Scientist: How can a small helical protein grip a surface where aromatic rings sit among histidines, amides and charges? Covering the rings sheds water, but buried polar groups need new partners. That is the problem posed by this site on the Mn/Fe superoxide dismutase of Porphyromonas gingivalis.

The target is: MTHELISLPYAVDALAPVISKETVEFHHGKHLKTYVDNLNKLIIGTEFENADLNTIVQKSEGGIFNNAGQTLNHNLYFTQFRPGKGGAPKGKLGEAIDKQFGSFEKFKEEFNTAGTTLFGSGWVWLASDANGKLSIEKEPNAGNPVRKGLNPLLGFDVWEHAYYLTYQNRRADHLKDLWSIVDWDIVESRY

The starting minibinder, 85 residues long, is: QLLSLDEIKRRLQEADASKSKQAAVEAMRAAYELVRKAGSGYAEAKEVLDLIPDFTNFSEDDQEVLETHARHWADLIEYYERKRQ

Structure prediction before any mutation:
């Protein structure tokens, strides 16, 4: 199976200033492309050669896992944003957030705290189990909740390449600003 | 003040010897900051980042993560090199 670099559903400058044109060009056009190309090379002649991306992320290790996990993470990351969106979830996901976290604002606080307290590089995920129960998952490096049998809904990238051009060491400010471009219809569709 | 390239190399070597992922990433960031602020030295900074694949003291998993960081910082250095031309 040949994995492909996803097309962006918006222009490279559409998410500025939260995610700058320059960041998108590197993050998608260089970093994600490299993960995809490495994944395709590494799986040749292995048990994963014809496996889908989720299966590879769930079952692989080492370099295959690193490249597959980052591919899945970035595919979810880049497709969840739209310019001029933000706001709050209103459907069943919004109800679940209110029930489990008390409010959308408290959820955002917990999510951002998980992102700022994640040691090193990685991802913070909103995920659901088979019963629709939500959790906030701190995933180091290339990790993704699919390895835990969870369904990833929304992920913020806390690798420095995601924010350093605009925010330098101000991870917390980047995480605060990202909420303004989340497309909750897309995140809801994942629930 | 910007760190010299020689000091960045020493910090990378020390990070390998002490198995400090944090120190290694901080030194890689310093290589990027050197070229970003100075507006020069791009090839030399990229050569410094080429030291990371030669590290010998980290686990395979930590080494993979460090090489991923090095690749990301090298891509950013190359971006600034192109923008200056």

Colleague: The binder meets the site with helices 2 and 4. Its structures, and every verdict on stronger, weaker or unchanged binding, are computed rather than measured. Each step makes replacements in the parent, the best binder so far.

Scientist: Take R29E, S40D, T68E and R71E. R29 forms a salt bridge with target E160, T68 touches target Y35, N66 and W159, and R71 touches target T34. S40 has no steady contact.

Colleague: Together they are predicted to destabilize the complex, so the parent stays. E68 hydrogen-bonds to target Y35 and N66, but the salt bridge and the T34 contact disappear. Putting an acid near target E160 probably trades attraction for repulsion.

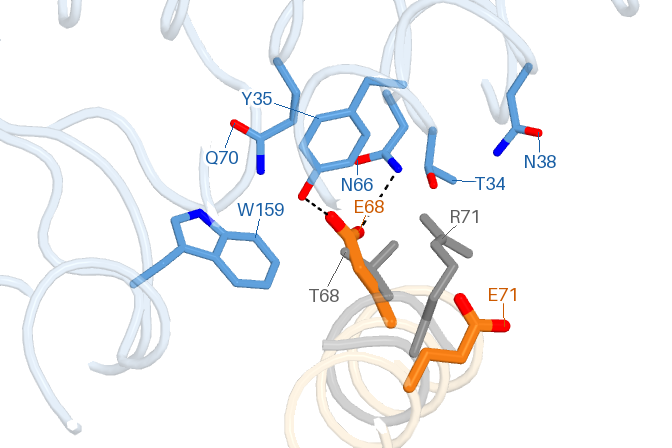
T68E and R71E near target T34, Y35, N66 and W159, with old side chains gray, new ones orange and target residues blue. Only one of the repeated predictions is pictured each time, with dashes for its possible hydrogen bonds; the description keeps to bonds found in a majority of the models.

Scientist: What about H72I and L76F in helix 4? H72 lies against target H31, W159 and H161, hydrogen-bonding to Y35 and H161. L76 touches target F26 and L165.

Colleague: This pair is predicted to stabilize the complex and is carried forward. I72 keeps the packing without the hydrogen bonds, while F76 adds target H31 and H161 to leucine's contacts. Nonpolar bulk seems to suit this ring-lined patch, though neither replacement can take sole credit.

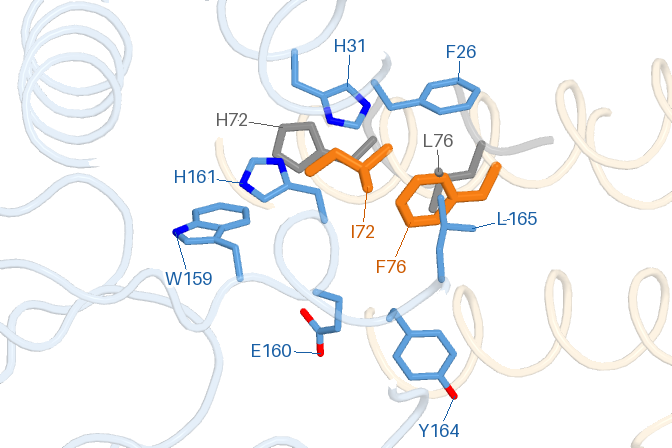
H72I and L76F among target F26, H31, W159, H161 and L165.

Scientist: Next come R29L, H69Q and F76Q. R29 pairs with target E160, H69 rests on target W159, and F76 covers that patch.

Colleague: They are predicted to destabilize the complex greatly and are dropped. The binder shifts. Q69 hydrogen-bonds to target Y35 and H161, but Q76 retains only target F26, and L29 cannot form a salt bridge. The new bonds apparently cannot repay those losses.

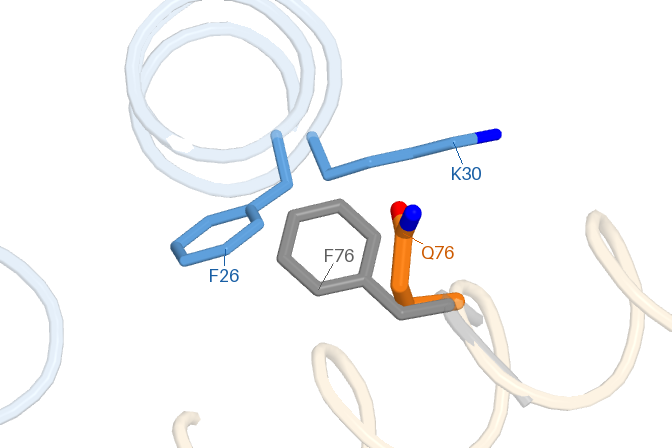
F76Q near target F26 and K30, with the old binder laid onto the new pose.

Scientist: And E64H, V65H and I72H? E64 hydrogen-bonds to the target's N66, N67 and G63 backbone, V65 touches target N141, and I72 meets target H31, W159 and H161.

Colleague: Predicted stability is about the same, and the parent stands. H64 and H65 both touch target N66. H72 loses target W159 but hydrogen-bonds to H161. A ring that can both pack and bond may be a fair substitute for isoleucine.

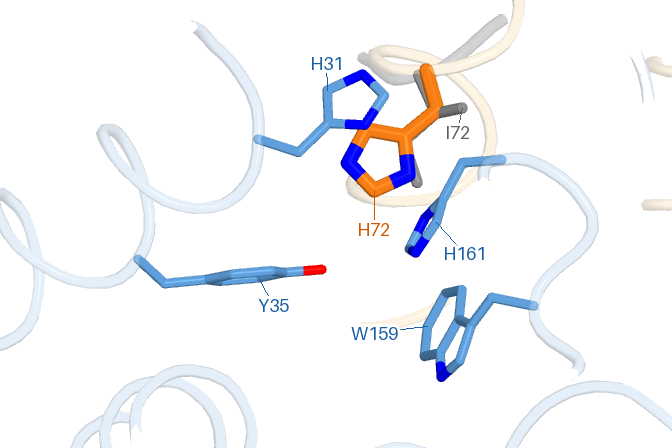
I72H beside target H31, Y35, W159 and H161.

Scientist: Consider E33D, L51E and E64Q. E33 hydrogen-bonds to target Y164, E64 has its network around target N66, and L51 in helix 3 has no lasting contact.

Colleague: These are predicted to leave stability essentially unchanged and are not kept. D33 still bonds to target Y164, while Q64 bonds only to target N66. The fuller network at binder position 64 looks dispensable.

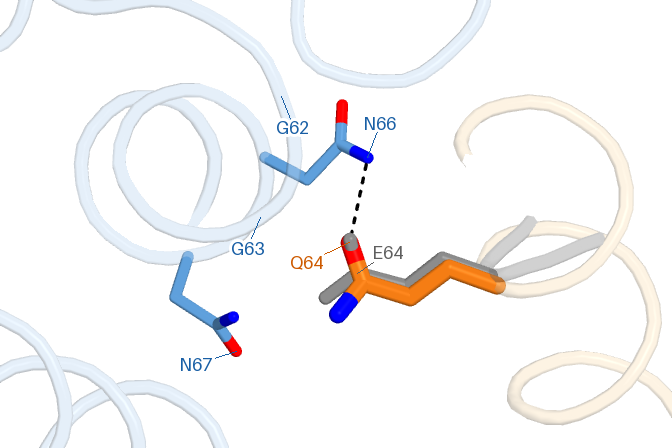
E64Q beside target G62, G63, N66 and N67.

Scientist: Suppose E64Q comes with S20N, M28Q and F76Y. S20 and M28 lack steady target contacts, while F76 sits against target F26, H31, H161 and L165.

Colleague: A large destabilization is predicted, so the parent remains. Y76 hydrogen-bonds to the backbone of target H161 instead of packing against that residue, and binder T68 and I72 both lose target W159. Accommodating the hydroxyl may disturb neighboring packing, although M28Q could also affect the binder's fold.

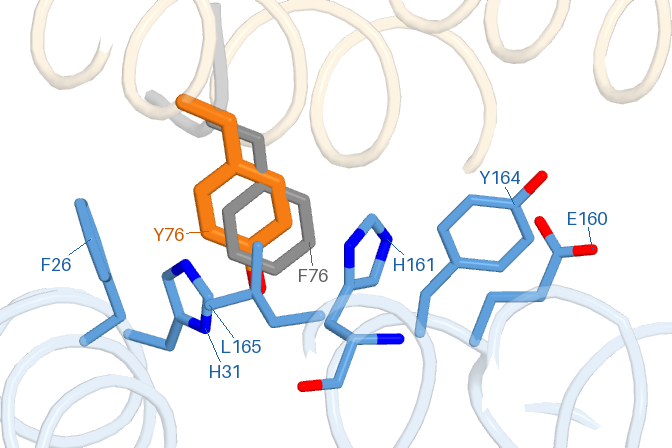
F76Y among target F26, H31, H161 and L165.

Scientist: How do S18A, E64Q and T68Q fare? S18 is off the interface, E64 bonds around target N66, and T68 leans on target Y35 and W159.

Colleague: They are predicted to stabilize the complex slightly, giving a new parent. Q64 and Q68 both hydrogen-bond to target N66, and Q68 still touches Y35, though binder D75 loses its salt bridge to target K30. Glutamine's reach at position 68 may suit this polar edge.

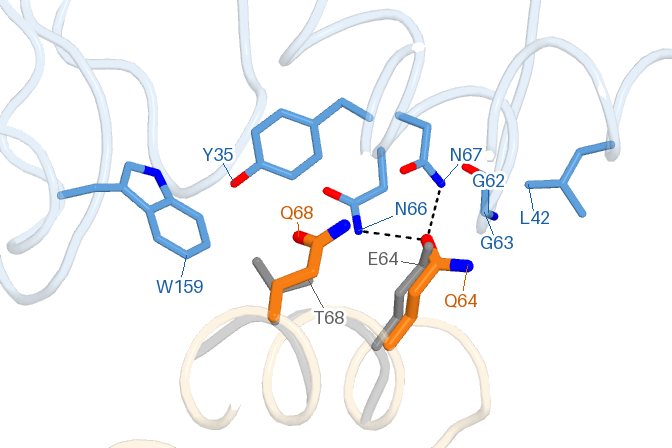
E64Q and T68Q near target Y35, N66, N67 and W159.

Scientist: Now E33L, R36Y, Q64T and V65S. E33 bonds to target Y164, R36 grazes target Q168, Q64 bonds to target N66, and V65 touches target N141.

Colleague: The set is predicted to destabilize the complex and is discarded. Y36 rests against target Q168, but L33 loses Y164, T64 touches N66 without bonding, and S65 hardly reaches the target. The lost hydrogen bonds and thinner packing are plausible causes.

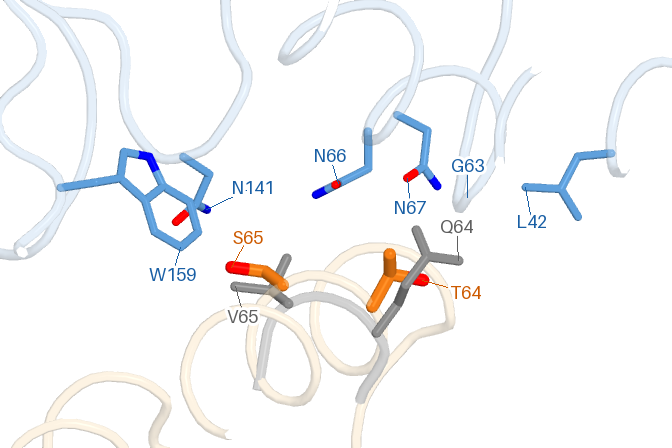
Q64T and V65S near target N66, N141 and W159.

Scientist: What of Q22I, Q68S and F76M? Q22 touches target F119, Q68 meets target Y35 and N66, and F76 contacts target F26, H161 and L165.

Colleague: This step is predicted to destabilize the complex, leaving the parent in place. I22 keeps target F119, and S68 touches only W159. M76 lies against target Y164 and L165, giving up F26 and H161. A flexible chain probably spans this patch less well than a flat ring.

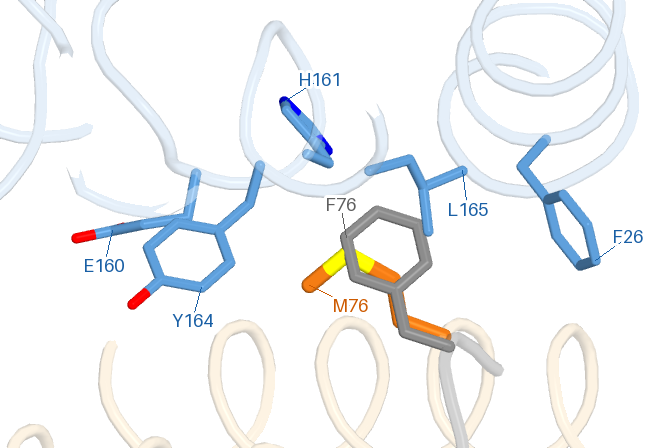
F76M among target F26, H161, Y164 and L165.

Scientist: Then E33D, I52V and A70R. Of the old residues, only E33 steadily contacts the target, through its hydrogen bond to Y164.

Colleague: A slight stabilization is predicted, and all three are kept. D33 both bonds to and packs against target Y164, and binder R36 settles onto target Q168. The shorter acid may fit more snugly, but it appeared in a neutral step earlier, so its companions could matter.

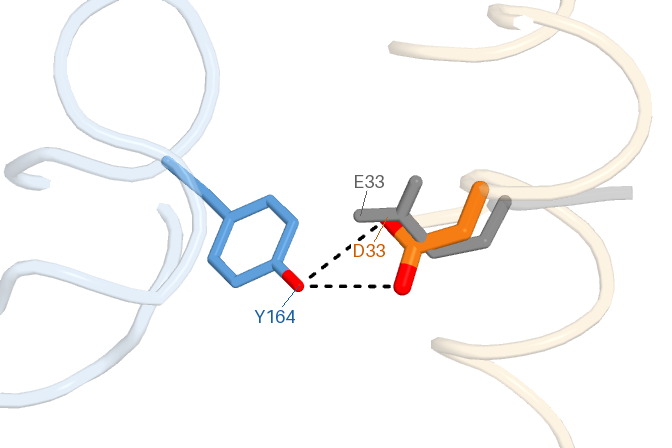
E33D beside target Y164.

Scientist: What happens with S4T, D54K and R71T? R71 just brushes target H31, and the others have no steady target partner.

Colleague: The modelled complex is about as stable as before, so the parent is retained. T71 makes no lasting contact, while binder D75 regains its salt bridge to target K30. Position 71 seems to contribute little here.

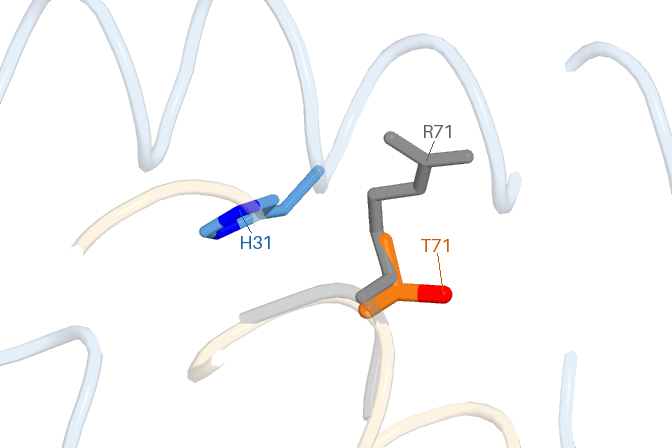
R71T near target H31.

Scientist: And S4T with Q63M and Q64M? Only Q64 engages the target, bonding to N66.

Colleague: That combination is predicted to destabilize the complex severely and is dropped. M64 lies against target G62 and G63. Elsewhere, binder D33 loses target Y164, D75 loses its bond to target H31, and R29 approaches the like charge of target R171. Those distant changes may be the cost, but the local contacts don't explain them.

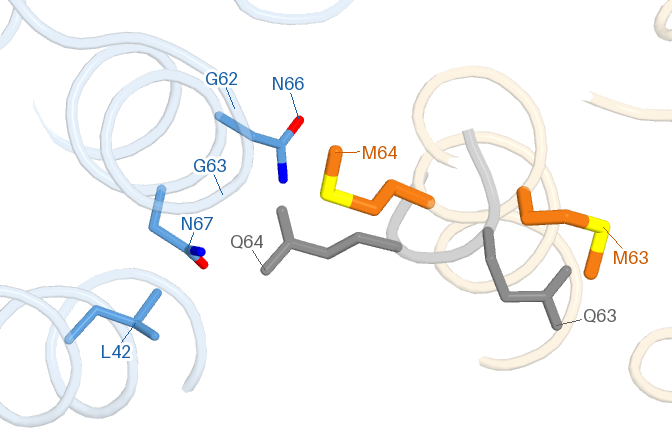
Q64M and Q63M near target G62, G63 and N66.

Scientist: Take D33E, A38S, Q68T and I72Q. D33 bonds to target Y164, and A38 has no steady contact. Q68 now rests on target Y35 and W159, and I72 on target H31, W159 and H161.

Colleague: They are predicted to destabilize the complex greatly, and none is kept. Q72 hydrogen-bonds to target E160 and H161 but leaves H31 and W159. Since E33 and T68 both served in earlier parents, suspicion falls on Q72, whose bonds may not repay the lost packing and the cost of burying an amide.

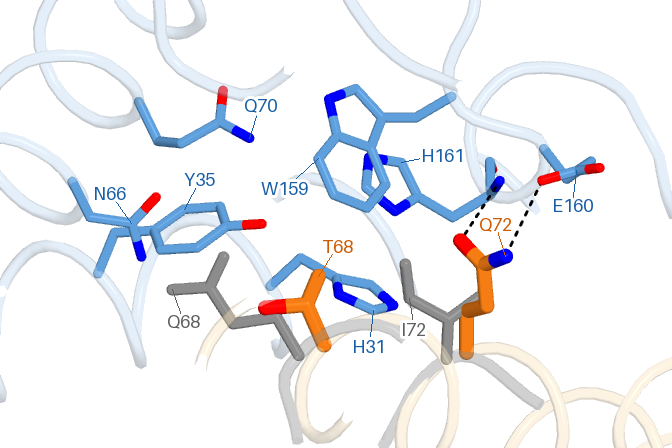
I72Q and Q68T among target H31, Y35, W159, E160 and H161.

Scientist: What about S20D in a loop and E47A in helix 3? Neither old residue holds on to the target.

Colleague: Little change in stability is predicted, and the parent stays. Neither new residue finds a target partner, which probably explains the indifference. Binder Q68 gains bonds to target Y35 and Q70, while Q64 loses its bond to target N66.

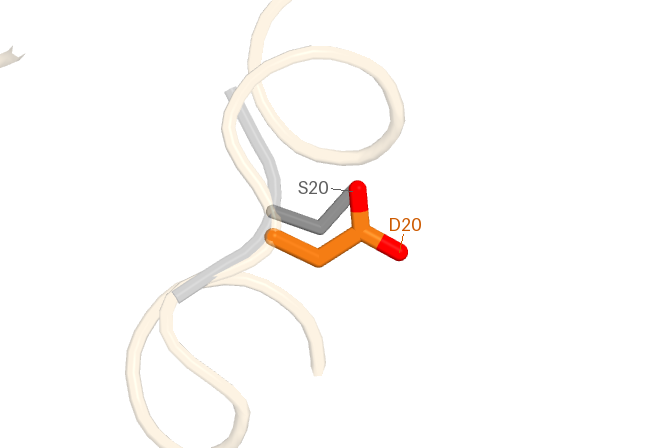
S20D, with no target residue close enough to draw.

Scientist: Next are D61H, I72T, F76R and R82W. D61 touches target G62, I72 and F76 cover the aromatic patch, and R82 sits near the like charge of target K30.

Colleague: These are predicted to destabilize the complex drastically and are rejected. The binder cannot be placed reliably, so its new contacts are unknown. Putting a hydroxyl and a charge into the nonpolar center is a likely cause.

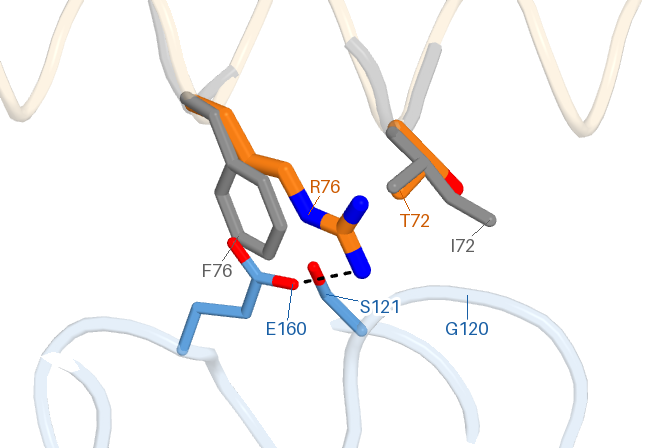
F76R and I72T with target G120, S121 and E160, the old binder laid onto the new pose.

Scientist: Consider A38E, A43D, Q63M and Q64M. Q64 bonds to target N66, and the rest have no steady contacts.

Colleague: The four are predicted to stabilize the complex slightly and join the parent. M64 packs against target G63 and N66, so packing can apparently stand in for that hydrogen bond. The same methionines fared far worse alongside S4T. The losses seen then are absent here, but the contacts don't reveal why the accompanying replacements matter.

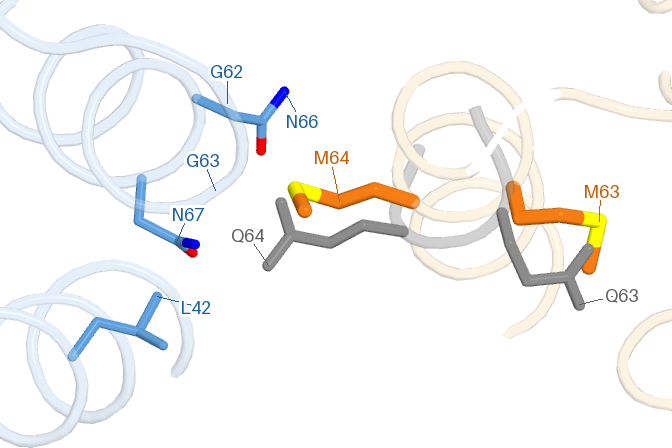
Q64M and Q63M beside target G62, G63, N66 and N67.

Scientist: How about D33Y, I72S and D75L? D33 bonds to target Y164, I72 contacts target H31, W159 and H161, and D75 touches target F26 and bonds to H31.

Colleague: Destabilization is predicted, so the parent holds. Y33 preserves the bond to target Y164, and L75 touches target F26, K30 and H31 without bonding. S72 offers only a hydrogen bond to target H161, and binder F76 loses target F26. Serine is probably too small to fill isoleucine's space.

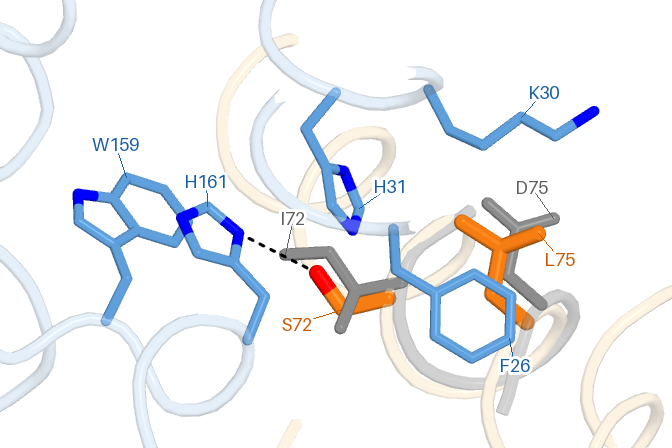
D75L and I72S among target F26, K30, H31, W159 and H161.

Scientist: And A17R with D54K? Those positions, in helices 1 and 3, have no lasting target contacts.

Colleague: The pair is predicted to be roughly neutral and is not adopted. Binder R71 gains a bond to target T34 and F76 reaches target Y164, but neither new side chain engages the target, so the added charges presumably matter little.

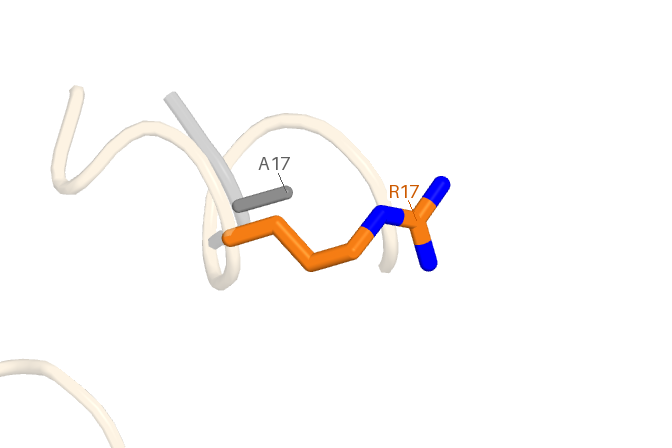
A17R, with no target residue near enough to show.

Scientist: What do E47A and Y80E do? Neither E47 nor Y80, in helix 4, steadily touches the target in this parent.

Colleague: They are predicted to stabilize the complex slightly, and both are kept. Neither new residue makes a steady contact, so the interface offers no explanation for the gain.

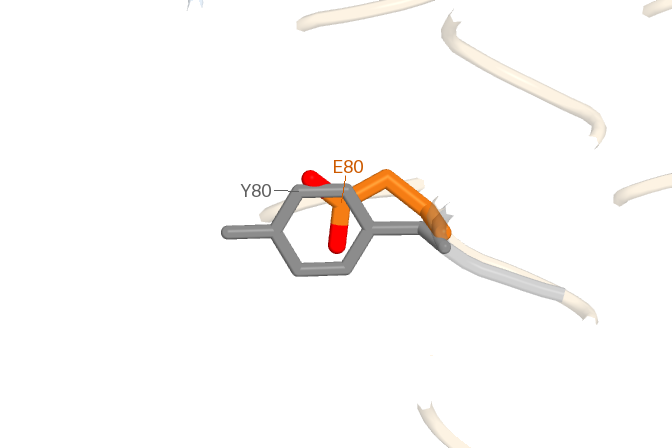
Y80E, with no target residue close enough to draw.

Scientist: Which design is best overall?

Colleague: The one that step produces: QLLSLDEIKRRLQEADAAKSKQAAVEAMRAAYDLVRKEGSGYDEAKAVLDLVPDFTNFSEDDMMVLEQHRRIWADFIEYEERKRQ

Relative to the start, it carries S18A, E33D, A38E, A43D, E47A, I52V, Q63M, E64M, T68Q, A70R, H72I, L76F and Y80E. It is predicted to form a far more stable complex, with a confidently modelled interface.

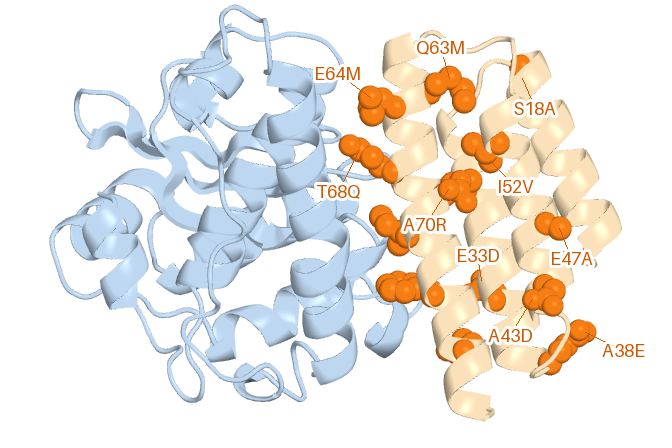
The whole final complex, with the target pale blue, the binder pale orange and side chains that differ from the start as orange spheres.

Scientist: So what does this target want from a binder?

Colleague: The predictions favor a nonpolar center on helix 4: isoleucine at 72 against target H31, W159 and H161, and phenylalanine at 76 against target F26, H161 and L165. Histidine appears tolerable at 72. Around that center, binder Q68 and H69 cover target W159, W73 lies on target E160 and Y164, and Y79 meets target E22, F26 and L165.

At the rim they favor matched polar partners: arginine at 29 for target E160, a hydrogen-bonding residue at 33 for target Y164, and aspartate at 75 for target H31. Position 64 accepts either polar or nonpolar side chains, depending on context.

Because replacements came in groups, blame is an inference. Still, the predictions disfavor every design that removes R29, puts glutamine, serine or threonine at 72, or swaps F76 for glutamine, arginine, methionine or even tyrosine. Above all, they argue against buying a hydrogen bond at the price of the central packing.